The target was multifunctional methyltransferase subunit TRM112 homolog B from Arabidopsis thaliana. Its site was mostly helical, with a hydrophobic stretch near the N-terminus beside a mix of aromatic and charged side chains.

Target sequence: MRLIVHNMLSCNIKGVVNKFPLRIEAEKVTVKEVDFNPDFLRYMFAKIDWKALVDGARSMEYTELPDNAPDTTTLESDETFLRKFHHALLELHLEEGSLVCPETGRKFSVSKGIPNMLLHEDEV

Starting antibody Fv: VH: QVQLQQWGAGLLKPSETLSLTCAVYGGFEVLLAWSWIRQPPGKGLEWIGEINYGGRTKYNPSLKSRVTMSVDTSKNQFSLKVSSVTAADTAVYFCARVKIESMYFDVWGKGTTVTVSS VL: QSVLTQPPSASGTPGQRVSISCSGSSSNIRLQPVWWYQQLPGTAPKLLIFDNNKRPSGVPDRFSGSKSGTSASLAISGLRSEDEADYYCAAFDRSLKIYVFGTGTKVTVL

The two are predicted to dock like this:
Amino acid sequence: MRLIVHNMLSCNIKGVVNKFPLRIEAEKVTVKEVDFNPDFLRYMFAKIDWKALVDGARSMEYTELPDNAPDTTTLESDETFLRKFHHALLELHLEEGSLVCPETGRKFSVSKGIPNMLLHEDEV
Amino acid sequence: QVQLQQWGAGLLKPSETLSLTCAVYGGFEVLLAWSWIRQPPGKGLEWIGEINYGGRTKYNPSLKSRVTMSVDTSKNQFSLKVSSVTAADTAVYFCARVKIESMYFDVWGKGTTVTVSS
Amino acid sequence: QSVLTQPPSASGTPGQRVSISCSGSSSNIRLQPVWWYQQLPGTAPKLLIFDNNKRPSGVPDRFSGSKSGTSASLAISGLRSEDEADYYCAAFDRSLKIYVFGTGTKVTVL
């Protein structure tokens, strides 16, 4: 599971209010190279929650992202920043671990890079 | 193959609420967002808004106060409501799927013609 | 008010090359991915080009996209009667935080 995916996931248990972001408990992380595309990164920046990405990256032992969202100038011209953003968003893979609801503590397993988001009958 | 089927009331009176539903058949992937796009008669395309898997929404500011989108993950459905309709809301309404990693609307519904009487 | 401007029409004879321009700005085309849609009469739009110049599977290589600065272009080489349709460019606008579609170009095959 990549952090681009993590940024789109929420706890969908009925009655949960504090459903996002899911906390990552990482057991196995790999790195897989992806071609650098700065237009895509500028596009994706508007669609992601920056704090969730930074916190997710830290849970996967990547600490190179700034705590605060960058300004327009950085997104347009800072290739060093864009490459760090690229690496965190697209190249870090959670292979084994858990995603944890921040309100209930309910764990969703990640196995072979695939999150299991299925709910129990009493959770819908 | 992934398919989108859409339905809803096609004829409305001014001040009524437009309500459309889109059902997703096939792959229901996490890296998806769902959008509504409309096309007034003889005119171009206008993006209305999107909703992601986590239920987070973004709306076109020109419509923001009148638009609500929702997703029902148990039925693989997403919905559009546009309140206080006028003749200016007459259009063909399309639902569309966005593959976030591919940056495009990769599957479109067939469209629903909505006419607001004057 | 359209953010992306296209010529209202373009025409050619079978076998010719037709190009469609799309004029935008620094907040969209220059620094954002561009995509192109074909819309046959009475149908939903169909993706022709994504990420500036890439074709999805099943789109013929006679369709090509490019961009330079704040402008993008769709080219149709080897024009065929089946290419008679409306064509729209699209991009995300970072300043407006919306998807913007071009004004549309009707291609006629003579």
């Amino acid at each position: 599971m990549r952090l681009i995916v993590h940024n789109m996931l929420s706890c969908n248990i009925k009655g949960v209010v504090n459903k996002f972001p899911l906390r990552i408990e990482a057991e196995k992380v790999t790195v897989k190279e992806v071609d650098f595309n700065p237009d895509f990164l500028r596009y994706m920046f508007a669609k992601i929650d920056w704090k969730a990405l930074v916190d997710g990256a830290r849970s996967m032992e990547y600490t190179e992202l700034p705590d605060n969202a960058p300004d327009t100038t950085t997104l347009e011209s800072d290739e060093t920043f864009l490459r760090k953003f690229h690496h965190a968003l697209l190249e870090l893979h959670l292979e084994e671990g858990s995603l944890v609801c921040p309100e209930t503590g309910r764990k969703f397993s990640v196995s072979k890079g695939i999150p299991n988001m299925l709910l129990h009958e009493d959770e819908v | 193959q992934v398919q989108l089927q859409q339905w809803g009331a096609g004829l409305l009176k001014p001040s009524e609420t437009l309500s459309l539903t889109c059902a997703v058949y096939g792959g229901f992937e996490v890296l998806l967002a769902w959008s509504w796009i409309r096309q007034p008669p003889g005119k171009g395309l206008e993006w209305i808004g999107e909703i992601n898997y986590g239920g987070r929404t973004k709306y076109n500011p020109s419509l923001k106060s009148r638009v609500t989108m929702s997703v029902d993950t148990s039925k693989n459905q997403f919905s559009l409501k546009v309140s206080s309709v006028t003749a200016a809301d007459t259009a063909v309404y399309f639902c569309a799927r966005v593959k976030i990693e591919s940056m495009y609307f990769d599957v479109w519904g067939k469209g629903t013609t909505v006419t607001v009487s004057s | 008010q359209s953010v992306l401007t296209q010529p209202p029409s373009a025409s050619g004879t079978p076998g010719q090359r037709v190009s469609i321009s799309c004029s935008g700005s620094s907040s969209n085309i220059r620094l954002q991915p561009v995509w192109w849609y074909q819309q046959l009469p009475g149908t939903a739009p169909k993706l022709l080009i994504f990420d500036n110049n890439k074709r999805p599977s099943g789109v013929p290589d006679r369709f090509s996209g490019s961009k330079s600065g704040t402008s993008a272009s769709l080219a149709i080489s080897g024009l065929r009667s089946e290419d008679e349709a409306d064509y729209y460019c699209a991009a995300f606008d970072r300043s407006l935080k919306i998807y913007v579609f071009g004004t549309g170009t009707k291609v006629t095959v003579l």

All structures and binding outcomes here were computed, and none was measured. Numbering is sequential along each chain. Binder residues are marked VH or VL, and all others belong to the target. Each variant was compared with the incumbent, the best design up to that point.

## Variant 1

In VH M103R + VL P33N + VL R94K, the original methionine had rested on Phe40 and Tyr43, the proline on Asp39 and Tyr43, and the arginine on Arg42 and Leu75. Predicted binding was greatly reduced, so the starting design stayed. No reliable pose emerged, though forcing a charge against two aromatic rings was one plausible cause.

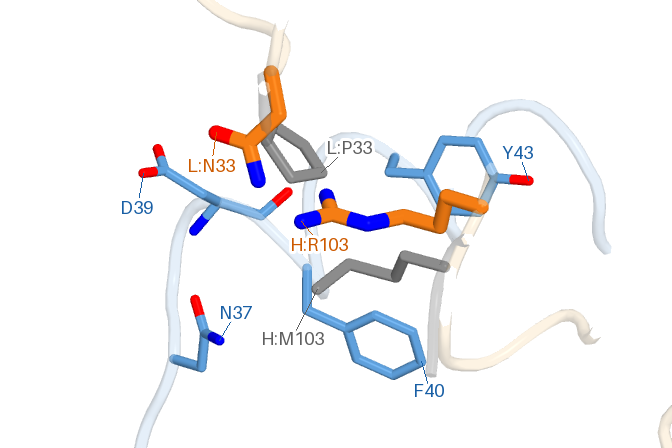
VH M103R and VL P33N (old side chains gray, new orange) beside target Asp39, Phe40 and Tyr43 (blue). Here and below, any dashes link polar atoms that lie close in one sampled model; only those that persist from model to model count as bonds in the text.

## Variant 2

VH Y53S + VH E101F + VL Y99V replaced, respectively, a Leu9 contact, a salt bridge with Arg2, and a ring hydrogen-bonded to Tyr43 and Lys47. The set was predicted to be harmless and was not kept. The serine bonded to the Met8 backbone and the phenylalanine covered Arg2, Ile4 and Val5, perhaps compensating for the disengaged valine.

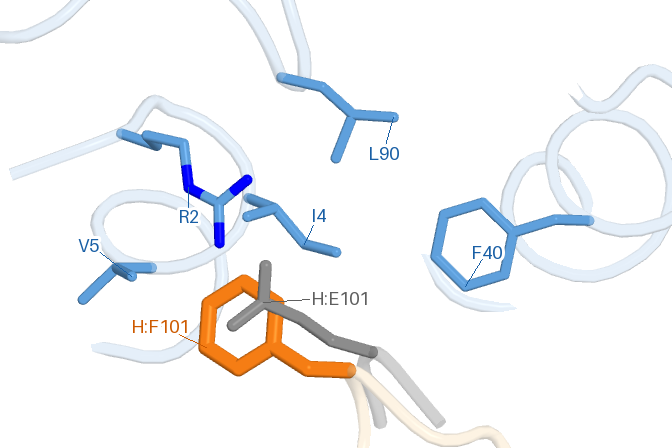
VH E101F with target Arg2, Ile4 and Val5.

## Variant 3

VL F92W enlarged a CDR-L3 ring lying against Tyr43 and Ala46. The modelled interaction got stronger, making this the incumbent. Tryptophan also reached Lys47, which VL Tyr99 released, so its broader face may have covered this helix better.

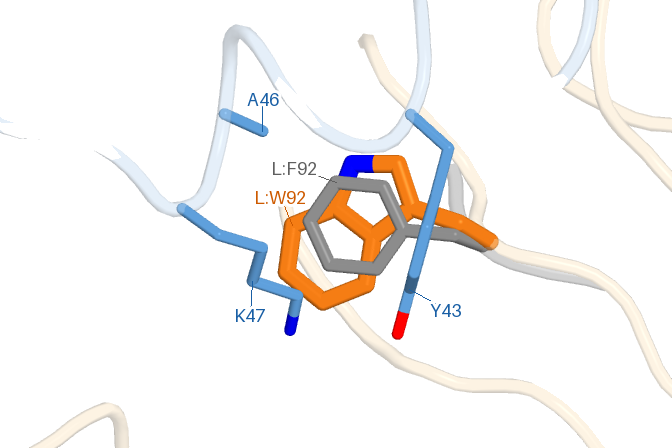
VL F92W with target Tyr43, Ala46 and Lys47.

## Variant 4

Next came VH K58N + VL L31H + VL R94Y. The lysine had touched Lys47 and bonded to the Ala46 backbone, the leucine had met Arg42 and Glu76, and the arginine had touched Thr72 and paired with Glu76. Predicted binding improved, and all three were carried forward.

The tyrosine lay across Arg42, Thr72 and Leu75, the histidine retained the leucine's partners, and the asparagine made no lasting contact. Aromatic packing may have outweighed the lost polar bonds, but no mutation was tested alone.

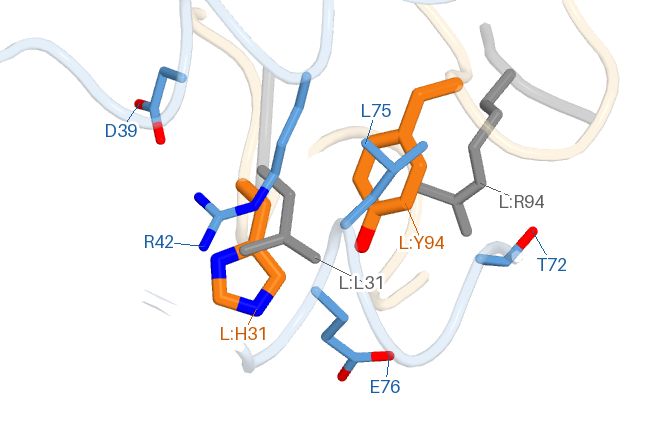
VL R94Y and VL L31H with target Arg42, Thr72, Leu75 and Glu76.

## Variant 5

VL Q32H + VL W92I + VL K97M changed a glutamine that bonded to the Asp39 backbone and touched Tyr43, the tryptophan on Tyr43 and Lys47, and a lysine on Ala46. The modelled interaction got much weaker. Histidine shifted to Arg42, isoleucine held only Tyr43, and methionine added Phe45. Losing both a hydrogen bond and a ring along this helix probably outweighed that addition.

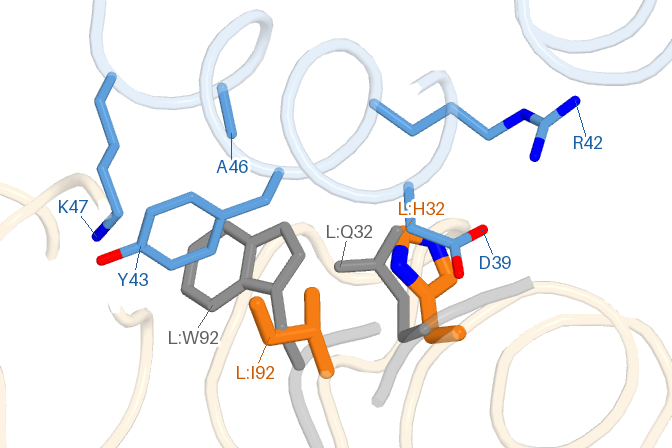
VL Q32H and VL W92I with target Asp39, Arg42, Tyr43 and Lys47.

## Variant 6

VH V98S + VL Q32L + VL W92F altered the same glutamine and tryptophan, plus a CDR-H3 valine that grazed Tyr43. This was predicted to impair binding. Leucine touched Asp39 and Tyr43 without the hydrogen bond, phenylalanine covered Tyr43, Ala46 and Lys47, and serine had no stable partner. The contacts did not single out a cause.

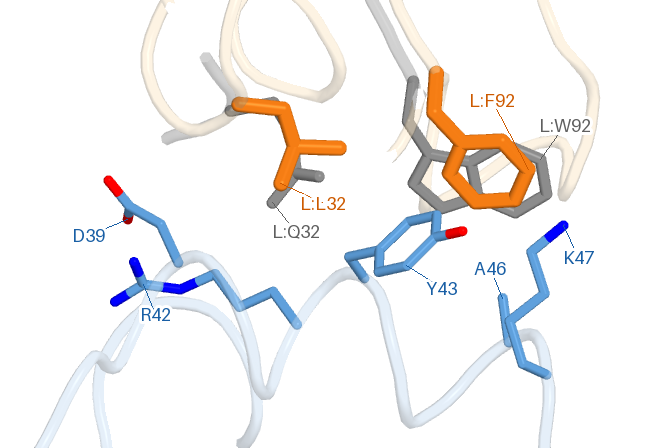
VL W92F and VL Q32L with target Asp39, Tyr43, Ala46 and Lys47.

## Variant 7

VL W92F alone shrank the ring on Tyr43 and Lys47. Predicted binding was essentially unchanged, and the incumbent stayed. Phenylalanine reached both residues and Ala46, so either ring apparently sufficed in this background. That pointed to the other mutations for variant 6's loss.

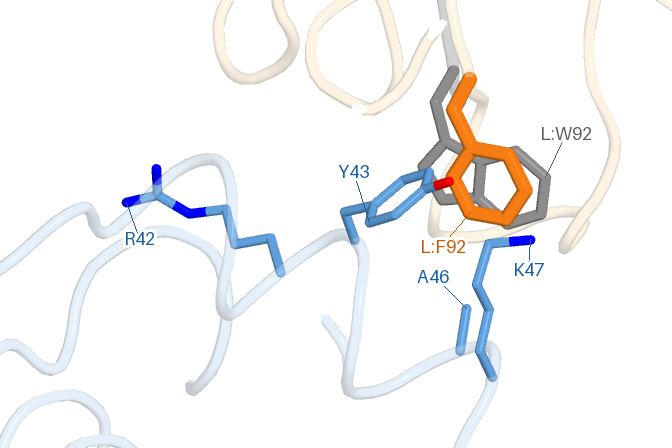
VL W92F with target Tyr43, Ala46 and Lys47.

## Variant 8

VH V30I + VH Y53K + VL W92F combined that ring swap with changes to a valine on Val5, Met8 and Leu9 and a tyrosine brushing the latter two. The modelled interaction held about level. Isoleucine retained Met8 and Leu9, while lysine found no partner, suggesting that VH Tyr53 contributed little.

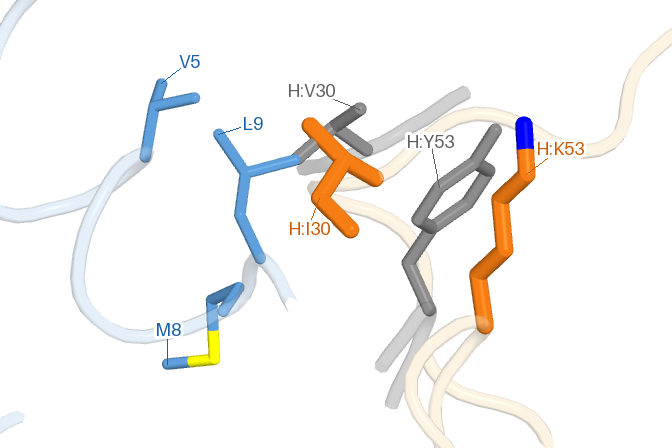
VH V30I and VH Y53K with target Val5, Met8 and Leu9.

## Variant 9

VH G54Y replaced a CDR-H2 glycine whose backbone bonded to that of Met8. It was predicted to be neutral. The ring reached Leu9 and Met117, and VH Asn52 bonded to the Met8 backbone instead, apparently an even trade.

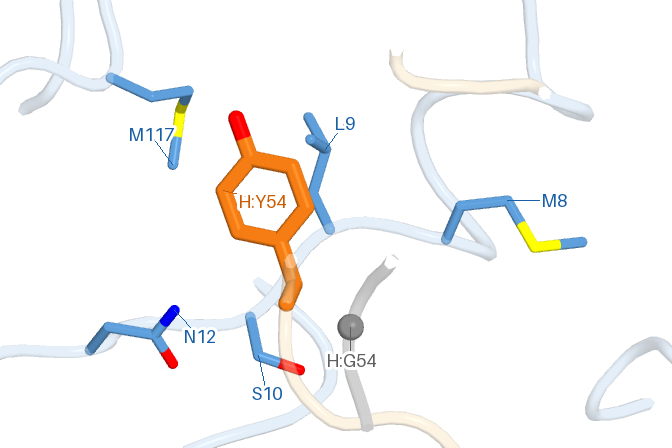
VH G54Y with target Met8, Leu9 and Met117.

## Variant 10

VH I100L + VL Q32L + VL W92F repeated variant 6's VL mutations around Tyr43 and changed an isoleucine on Phe40 and Met44. Predicted binding hardly moved. VH Leu100 turned to Met8, and the VL pair packed as in variant 6. This cast suspicion on VH V98S there, although compensation here remained possible.

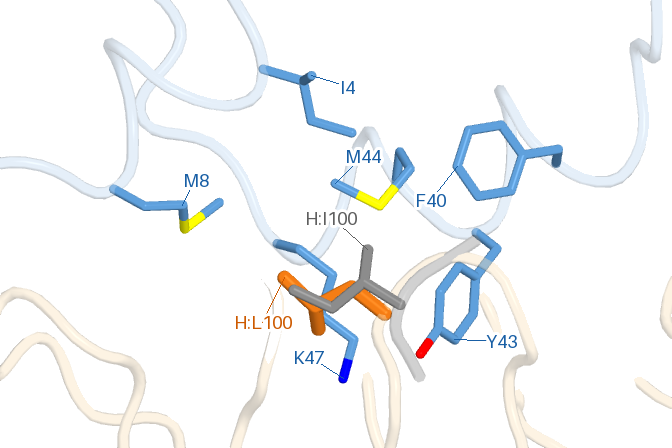
VH I100L with target Met8, Phe40 and Met44.

## Variant 11

VH V30I lengthened the CDR-H1 valine on Val5, Met8 and Leu9. The mutation was predicted to be harmless. Isoleucine met the same residues, so its extra carbon seemingly added little.

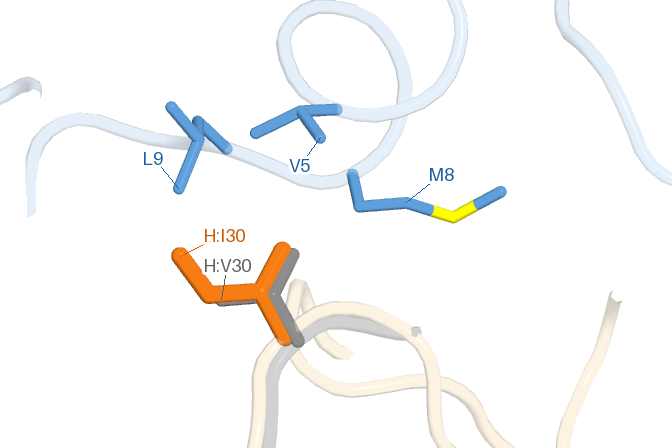
VH V30I with target Val5, Met8 and Leu9.

## Variant 12

In VH A33L + VH E101Y + VL W92F, the alanine had lacked a stable contact, the glutamate had paired with Arg2 and touched Phe40, and the tryptophan had covered Tyr43 and Lys47. Predicted binding improved slightly, and this became the incumbent.

Leucine reached Lys47, tyrosine hydrogen-bonded to Arg2 while lying against Ile4 and Phe40, and phenylalanine added Ala46. Since VL W92F alone had been neutral, the VH pair probably supplied the gain, perhaps by adding nonpolar contact while leaving Arg2 a polar partner.

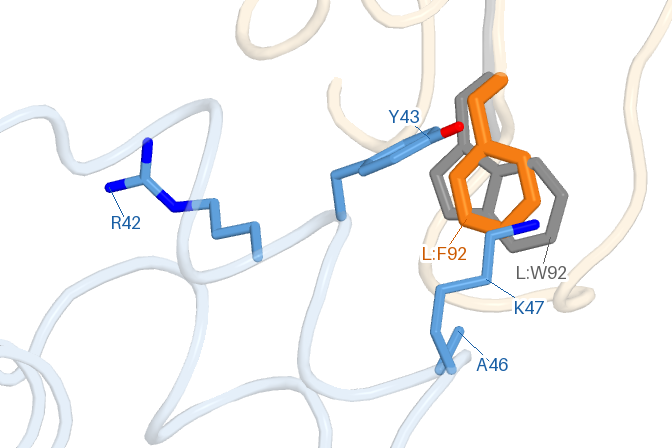
VL W92F with target Arg42, Tyr43, Ala46 and Lys47.

## Variant 13

VH G54F replaced the glycine, whose backbone now bonded to Met8 and Ser10. The modelled interaction was about as strong as before. The ring spread over Leu9, Ser10, Asn12 and Met117, but the glycine's bonds and some CDR-H1 packing on Ile4 and Val5 were lost, possibly cancelling the benefit.

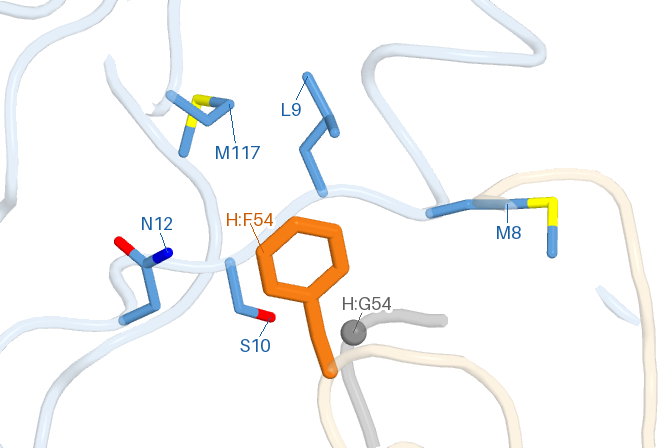
VH G54F with target Leu9, Ser10, Asn12 and Met117.

## Variant 14

VH V98A trimmed the valine at the edge of Tyr43. Predicted binding was effectively unchanged. Alanine made no lasting contact either, so if serine had hurt here, polarity was a likelier reason than size.

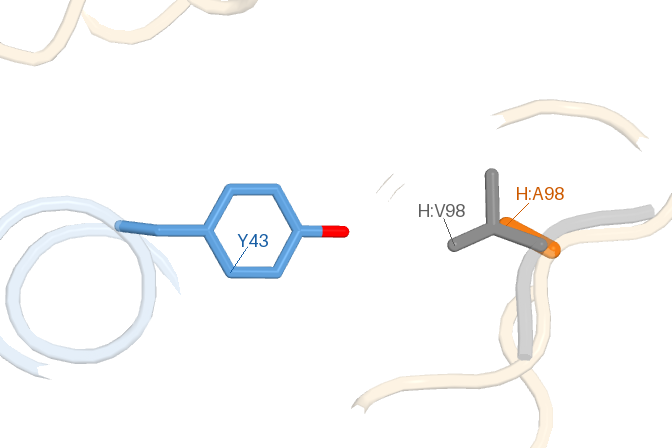
VH V98A with target Tyr43.

## Variant 15

VH V30I + VH I100L + VL H31L changed the valine on Val5, Met8 and Leu9, the isoleucine on Met44, and the histidine on Arg42 and Glu76. Together they were predicted to be harmless. Met8 passed from VH Ile30 to VH Leu100, and VL Leu31 kept both partners, hinting that histidine had not driven variant 4's gain.

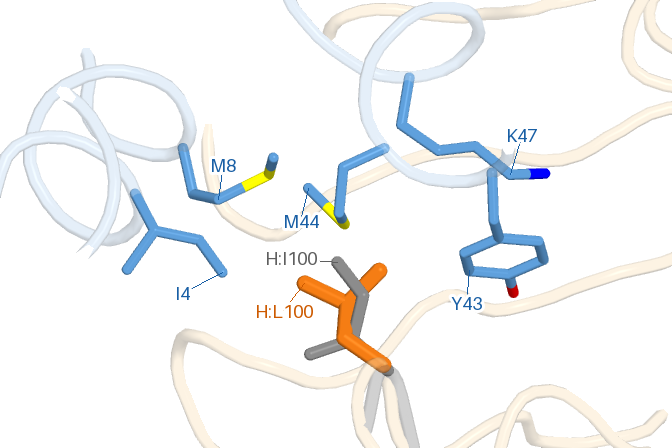
VH I100L with target Met8 and Met44.

## Variant 16

VH R56N + VL H31R + VL Y99A replaced an arginine bonded to Asn7 and the Lys47 backbone, the histidine on Arg42 and Glu76, and the tyrosine bonded to Tyr43 and Lys47. Predicted binding stayed about the same. Asparagine and alanine largely let go, while the new arginine formed a salt bridge with Glu76 despite the nearby positive Arg42. VL Arg30 also paired with Glu76, so these bridges may have offset the losses.

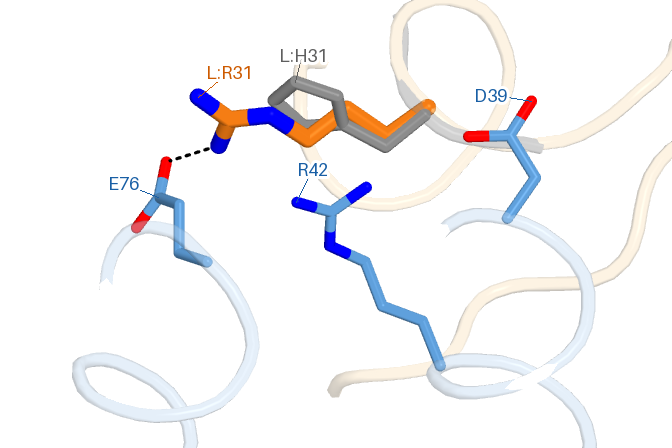
VL H31R with target Arg42 and Glu76.

## Variant 17

VH V30W + VH L33Y + VL Q32W put aromatics in place of the valine on Val5, Met8 and Leu9, the leucine on Lys47, and the glutamine bonded to the Asp39 backbone. The set was predicted to be very harmful. VH Trp30 reached Met117, VH Tyr33 added Met8, and VL Trp32 lay on Arg42 and Tyr43. However, the hydrogen bonds to the Asp39 and Met8 backbones disappeared, suggesting that the bulk disturbed the fit.

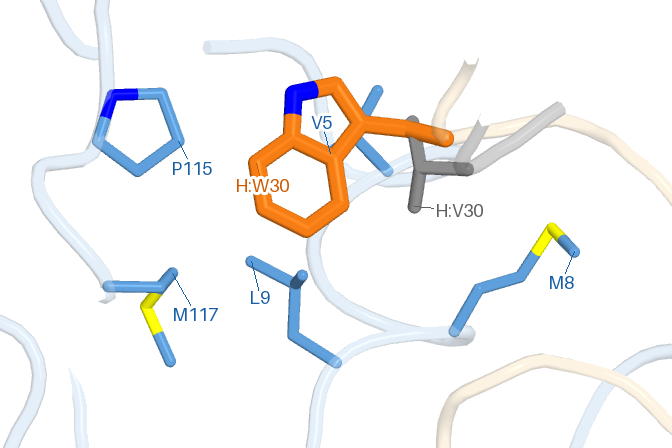
VH V30W with target Val5, Met8, Leu9 and Met117.

## The resulting design

Variant 12 was the best overall, with far stronger predicted binding than the start. It carried VH A33L + VH K58N + VH E101Y + VL L31H + VL R94Y.

Final sequence: VH: QVQLQQWGAGLLKPSETLSLTCAVYGGFEVLLLWSWIRQPPGKGLEWIGEINYGGRTNYNPSLKSRVTMSVDTSKNQFSLKVSSVTAADTAVYFCARVKIYSMYFDVWGKGTTVTVSS VL: QSVLTQPPSASGTPGQRVSISCSGSSSNIRHQPVWWYQQLPGTAPKLLIFDNNKRPSGVPDRFSGSKSGTSASLAISGLRSEDEADYYCAAFDYSLKIYVFGTGTKVTVL

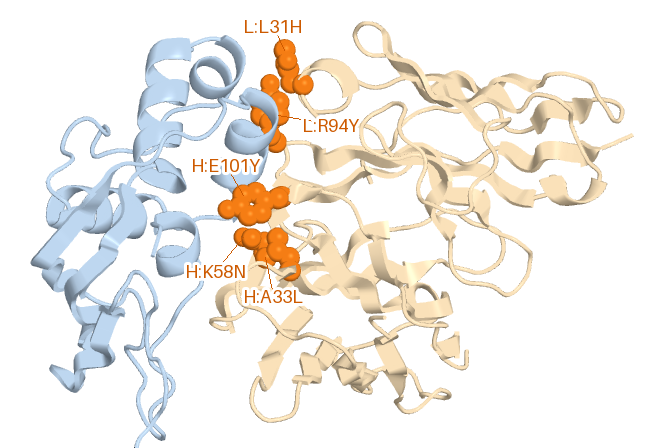
The final complex, with the target pale blue, the binder pale orange and side chains differing from the start as orange spheres.

## What this target wants

The predictions favored aromatics at three places: phenylalanine or tryptophan at VL 92 over Tyr43 and Lys47, tyrosine at VL 94 across Arg42, Thr72 and Leu75, and tyrosine at VH 101 by Arg2, Ile4 and Phe40. Both tyrosines were supported only in combinations. Medium-sized nonpolar residues at VH 30, 33, 100 and 103 supplied further packing, while VL Gln32 bonded to the Asp39 backbone.

Extra contact from rings at VH 54 brought no predicted gain. The least favored combinations put a charge at VH 103, removed the ring at VL 92, or crowded large aromatics into VH 30, VH 33 and VL 32.